Client: Which surface of the target, a single-stranded DNA-binding protein from Nitrospira, does this nanobody cover?

Target: MTYAHVELVGRVATTPVCAAVGARRVTNLRVAIDRPIQATRPGHTPPLFLSVCIWDHALDHQLPSLTKGQTVKVTGRLDTRTSAHTGLTYTHVVTDHIELMPPEVHRRAA

Starting nanobody: QVQLQESGGGLVQAGGSLRLSCAASGSISVDDIVGWYRQAPGKQREFVAISYDRDTYYAGSVKGRFTISRDNAKNTVYLQMNSLEPEDTAVYYCNVMDPVPDYWGQGTQVTVSA

Folding the sequences together gives this model.
Amino acid sequence: MTYAHVELVGRVATTPVCAAVGARRVTNLRVAIDRPIQATRPGHTPPLFLSVCIWDHALDHQLPSLTKGQTVKVTGRLDTRTSAHTGLTYTHVVTDHIELMPPEVHRRAA
Amino acid sequence: QVQLQESGGGLVQAGGSLRLSCAASGSISVDDIVGWYRQAPGKQREFVAISYDRDTYYAGSVKGRFTISRDNAKNTVYLQMNSLEPEDTAVYYCNVMDPVPDYWGQGTQVTVSA
Repeated sequence: MTYAHVELVGRVATTPVCAAVGARRVTNLRVAIDRPIQATRPGHTPPLFLSVCIWDHALDHQLPSLTKGQTVKVTGRLDTRTSAHTGLTYTHVVTDHIELMPPEVHRRAA
Repeated sequence: QVQLQESGGGLVQAGGSLRLSCAASGSISVDDIVGWYRQAPGKQREFVAISYDRDTYYAGSVKGRFTISRDNAKNTVYLQMNSLEPEDTAVYYCNVMDPVPDYWGQGTQVTVSA
């Protein structure tokens, strides 16, 4: 048995889009994850922008609506999906668990 | 189907300026993650600028000279390019990252003569 498991902490970078798929619903979003080499000085390397999908059974009933700018912890598996609209294949995280991280303190590296 | 349309490219002398535009249509929105990439002949496509939330990111070679911006009302992304150098010669591509896959424009040529 082989698998790819992911744990990430990042910020919701797009307005989440919810769609119906049969009797189930899926929410798609991008998560921005800072790269390890982005020190306090050079900010020219952009975050990793990773596609995340969340099926309705993976949502915690206590979790409020996800919005841009929230920091989340996501665990799940890597998989690929082919877009019906574009025909392009991309890698995304299929969420097992998502939680909001505590609100960010308004203090950045000064 | 072309859902991102770049314009504003052309021939300019070194030291000059150009403003690129990228109009998004259909269901594509420029509210989230937008960017510009470029590709010179014989080279790989490279990152130029990304705007996400309140942050902007620039390749080191263009920082201080180029500015990415957007007009959400016109669903349009801009790249203001100042102090152009011959090394900026490339096809410039607009990029929009949707929650699902990325969208790319067809590109606009920028040529900077010495």

Consultant: It covers target strands bearing R11, R30, F49 and Y90, plus loops around T14, P46, K68 and T86. Numbering runs sequentially along each chain, without an antibody scheme. All structures and binding effects here are predicted, not measured. Each step is compared with the baseline, the best design so far.

Client: What does I33→T/D55→S do to the binder?

Consultant: It ranks worse. In CDR1, I33 rests against the target's T14, R30 and F49, whereas threonine hydrogen-bonds to the backbone of target A13. That probably repays little of the lost nonpolar packing. Position 55 in CDR2 has no steady contact either way.

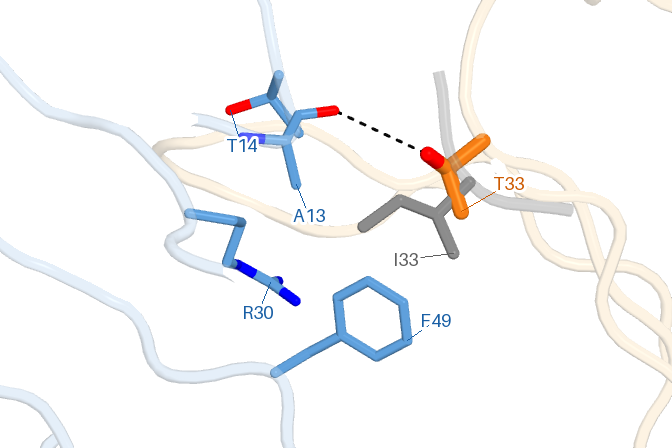
I33→T by target A13, T14, R30 and F49, with old side chains gray, new ones orange and target residues blue. Only one of the repeated predictions is pictured each time, with dashes for its possible hydrogen bonds; the text follows the consensus of the predictions, so the two can differ.

Client: And Y57→D/Y58→F, in CDR2?

Consultant: Predicted binding is much weaker, and no reliable pose emerges. Y57 lies along the target's T45, P46 and P47, while Y58 only grazes its H44. Aspartate plausibly suits those proline rings poorly.

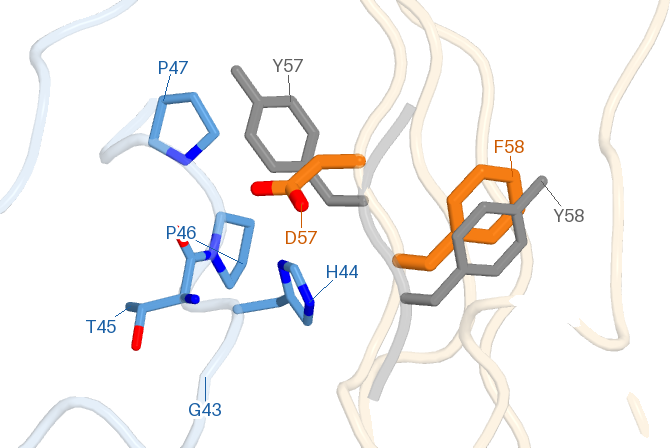
Y57→D/Y58→F beside the target loop from G43 to P47.

Client: How does I33→A/D102→Y fare?

Consultant: It scores far below the baseline, with no dependable pose. Alanine removes most of I33's packing surface, and tyrosine removes the CDR3 charge that pairs with target R30. Either loss could be responsible.

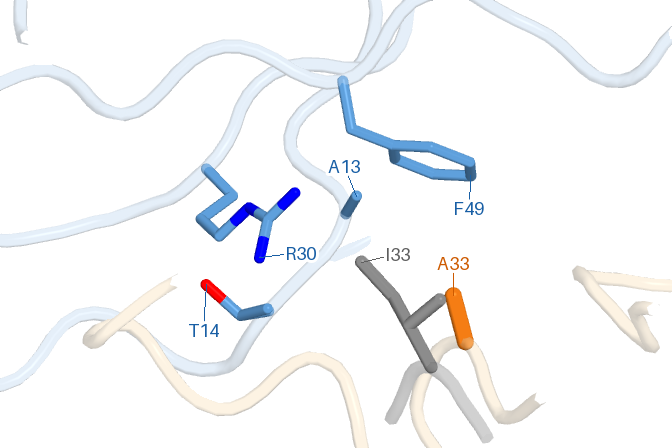
I33→A near target T14, R30 and F49.

Client: What about D32→S/Y57→F?

Consultant: The pair ranks worse. D32 in CDR1 touches target T14 and forms a salt bridge with K68, but serine only brushes them. F57 keeps tyrosine's loop contacts and adds target G43, so the missing salt bridge is the likelier cause.

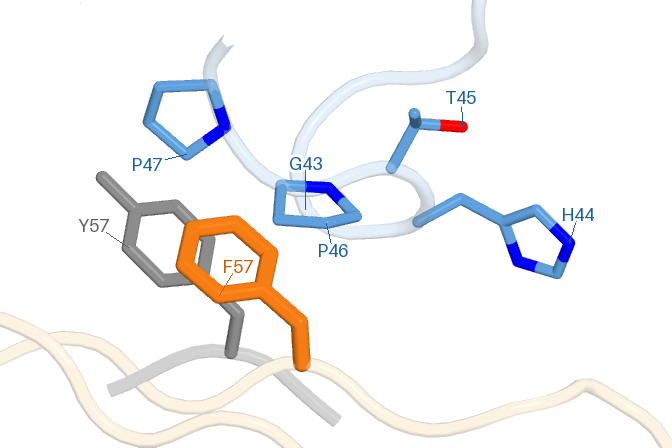
Y57→F against the target's G43 to P47.

Client: And Y57→R/Y103→R?

Consultant: This is predicted to be damaging. R57 forms a salt bridge with target D34 and keeps P47, but leaves T45 and P46. Position 103 in CDR3 stays peripheral. The new charge pair may not make up for the lost packing.

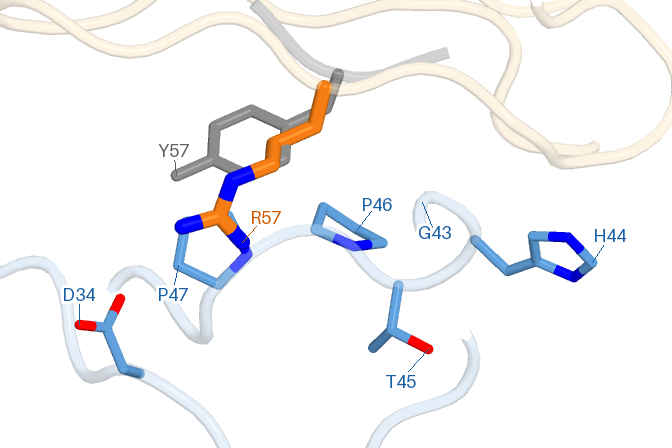
Y57→R with target D34 and G43 to P47.

Client: What happens with M97→F/Y103→L?

Consultant: Predicted binding is weaker. F97 in CDR3 meets target R30 and F49 just as methionine does, L103 has no steady partner, and the binder's V100 loses target Y90. A rigid ring may disturb CDR3, but the contacts leave the cause unclear.

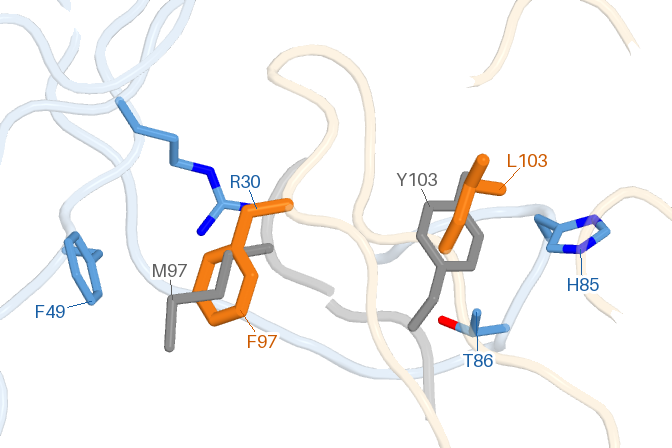
M97→F/Y103→L with target R30, F49, H85 and T86.

Client: How about D32→Y/D102→S?

Consultant: That ranks far worse. Y32 loses steady contact with the target, and S102 offers only a hydrogen bond to target R30. The salt bridges to K68 and R30 both disappear, suggesting that this basic surface favors acidic partners.

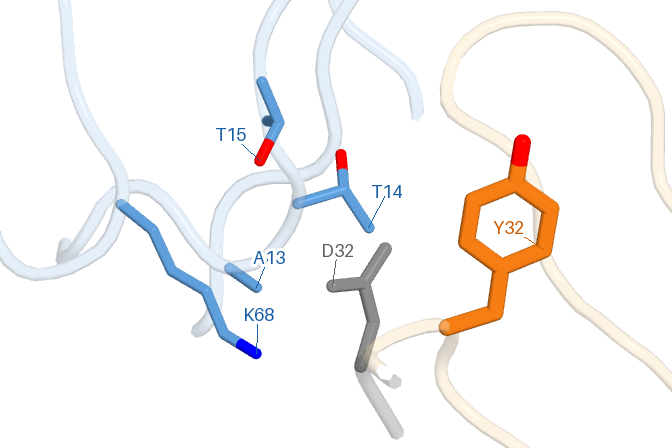
D32→Y near target T14, T15 and K68.

Client: And M97→E/V100→D, in CDR3?

Consultant: It scores below the baseline. E97 pairs with target R30 but loses F49. D100 swaps valine's packing on target Y90 for a hydrogen bond, and pairs with R81. Stripping water from these carboxylates may cost more than their salt bridges return.

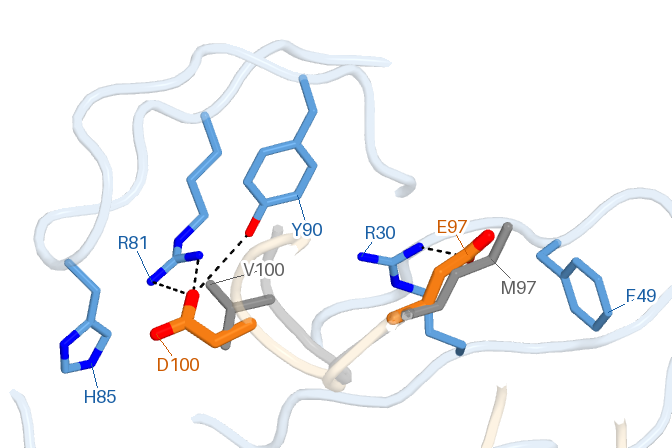
M97→E/V100→D with target R30, F49, R81 and Y90.

Client: What comes of I33→T/Y57→N?

Consultant: Predicted binding is much weaker, and the pose is uncertain. Small polar side chains replace those that cover the target's F49 and proline loop. Since T33 retains a pose when paired with S55, N57 probably adds harm.

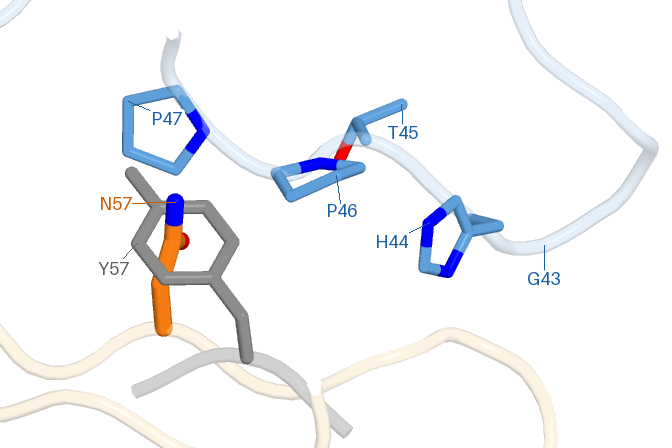
Y57→N beside the target's G43 to P47.

Client: And D31→Q/V100→I?

Consultant: It is predicted to be tolerated, ranking about the same, so the baseline stays. Position 31 in CDR1 skims target K68 either way. I100 keeps target Y90 and adds N28, suggesting room for a larger nonpolar group.

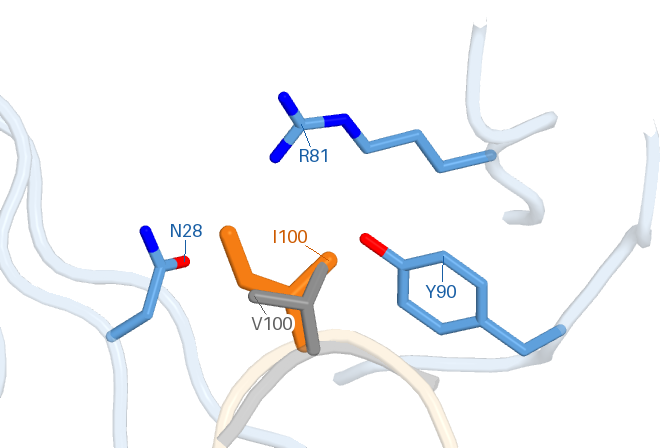
V100→I with target N28, R81 and Y90.

Client: What does Y58→G/D102→F give?

Consultant: It ranks far worse. F102 lies against target R30 and Y90 but cannot form aspartate's salt bridge, and the binder's V100 loses Y90. Position 58 remains marginal, although glycine could loosen the backbone. Every pair removing D102 does badly, which points toward its charge.

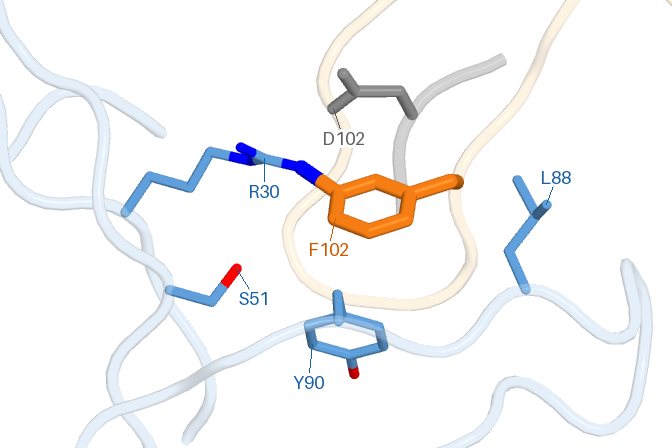
D102→F among target R30, S51, L88 and Y90.

Client: And D31→L/D98→T?

Consultant: Predicted binding is stronger, and both mutations enter the baseline. L31 has no steady contact, T98 in CDR3 keeps aspartate's backbone hydrogen bond to target R30, and the binder's Q1 now touches target H85. These small changes do not readily explain the gain.

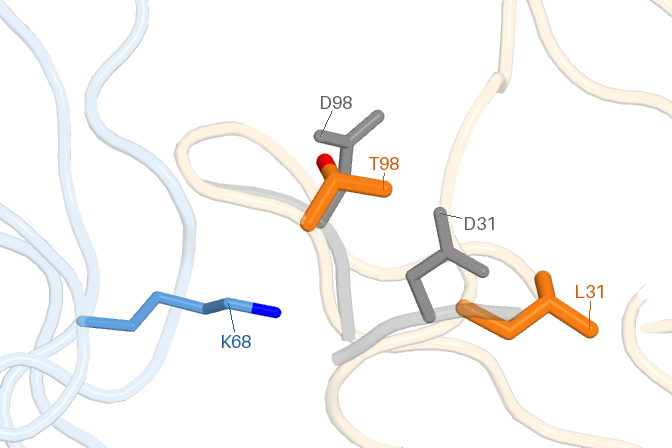
D31→L/D98→T with target K68.

Client: From there, how does Y52→N/P99→V do?

Consultant: It scores below the new baseline. Y52 in CDR2 spans target A13, A32, P47 and F49, whereas asparagine just hydrogen-bonds to A13's backbone. V99 in CDR3 keeps target N28, L29 and R30 but loses T14 and V17. Reduced packing at either site could explain it.

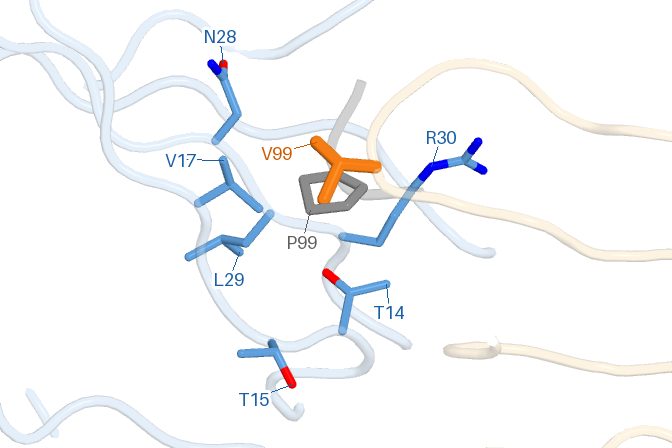
P99→V near target T14, V17, N28, L29 and R30.

Client: What about P99→A/P101→E?

Consultant: This is predicted to be advantageous, and both are carried forward. A99 retains only target V17. In place of proline's packing on target S83 and T86, E101 hydrogen-bonds to both and to Y90, with a backbone bond to R30. The binder's V100 gains a backbone bond to target R81. Removing the prolines may let CDR3 settle into this network, though neither mutation is tested alone.

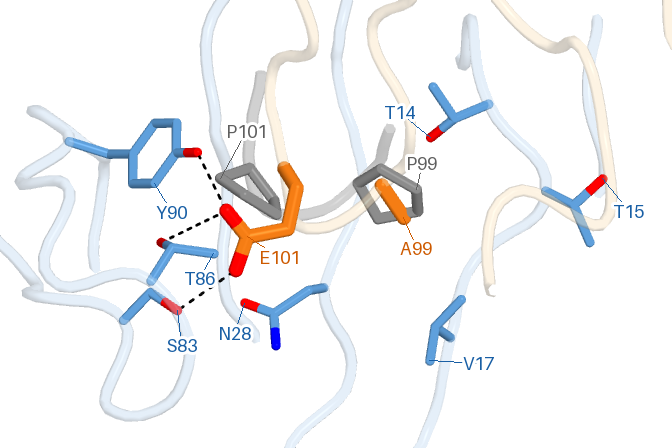
P99→A/P101→E with target V17, N28, S83, T86 and Y90.

Client: And I33→K/A99→R?

Consultant: Predicted binding is much weaker, and the pose shifts. K33 keeps target F49 but gives up A13 and T14, and brings positive charge close to R30. R99 touches target V17, as alanine does. Charge repulsion is a likely contributor.

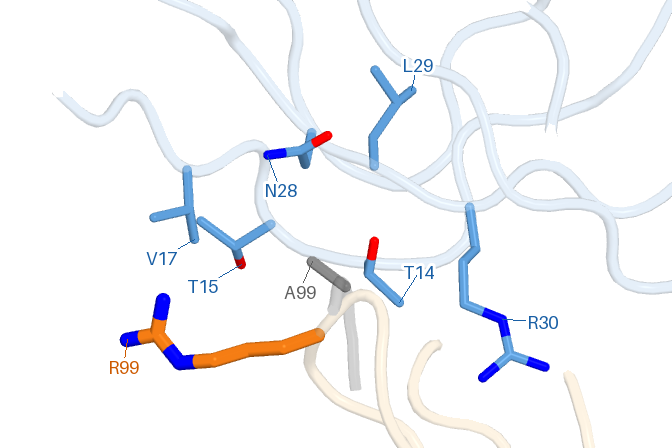
A99→R near target V17, N28, L29 and R30.

Client: How does Y57→L/V100→L compare?

Consultant: It ranks better and becomes the baseline. L57 moves from the target's P46 and P47 to H44, while L100 keeps valine's contacts with target N28 and R81. The binder's D32 gains hydrogen bonding to target T15, and A99 a backbone bond to R30. The fit may improve overall, and position 57 evidently can do without a ring.

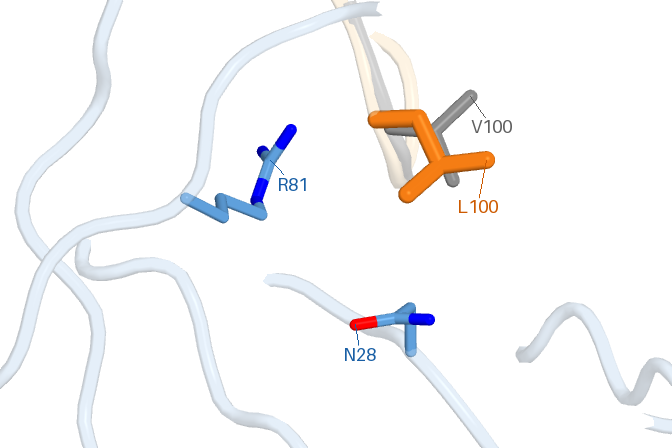
V100→L with target N28 and R81.

Client: And D32→N/L57→K?

Consultant: It scores far below the baseline, in a different pose. N32 loses aspartate's contacts with target T14, T15 and K68, and K57 leaves H44 without finding a steady partner. Asparagine is similar in size, so charge may matter, but K57 could also drive the change.

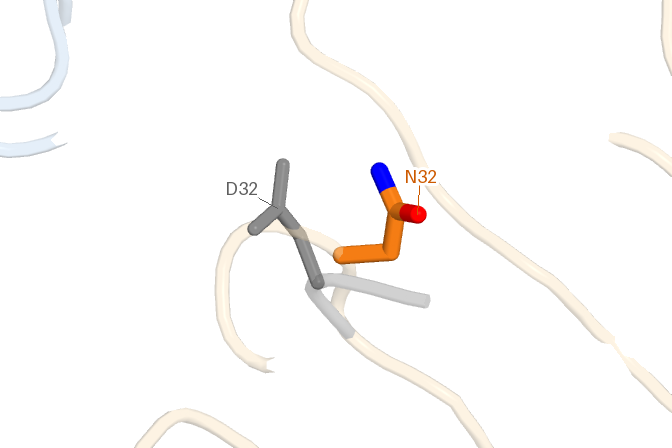
D32→N with the old binder overlaid on the new pose, and no target residue near enough to draw.

Client: Which design is best overall?

Consultant: The one carrying D31→L/Y57→L/D98→T/P99→A/V100→L/P101→E. It ranks far better than the start, and its interface is confidently predicted.

Final nanobody: QVQLQESGGGLVQAGGSLRLSCAASGSISVLDIVGWYRQAPGKQREFVAISYDRDTLYAGSVKGRFTISRDNAKNTVYLQMNSLEPEDTAVYYCNVMTALEDYWGQGTQVTVSA

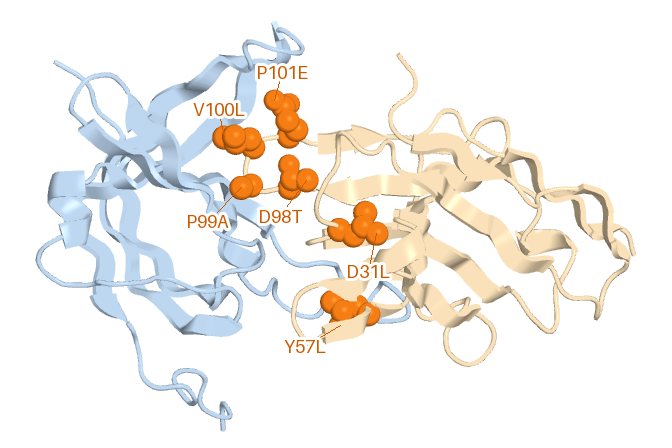
The final complex, with the target pale blue, the binder pale orange and changed side chains as orange spheres.

Client: So what does this target want from a binder?

Consultant: The predictions favor well-placed acids around a nonpolar core. Binder D32 and D102 pair with target K68 and R30, and D53 and D55 with R11. Binder I33, I50, Y52 and M97 cover target F49, so those positions suit nonpolar or aromatic side chains, as does 57 beside the target's H44 loop.

In CDR3, the favored combination is a small residue at 99, a branched nonpolar one at 100 and glutamate at 101, reaching target S83 and Y90. Backbone hydrogen bonds tie this stretch to target R30 and R81.

The predictions disfavor removing D32 or D102, shrinking I33 or Y52, putting positive charge near target R30, and placing strongly polar or charged residues at 57. Extra salt bridges seem a poor trade when they cost packing. Because the mutations all come in pairs, each single-position preference remains an inference.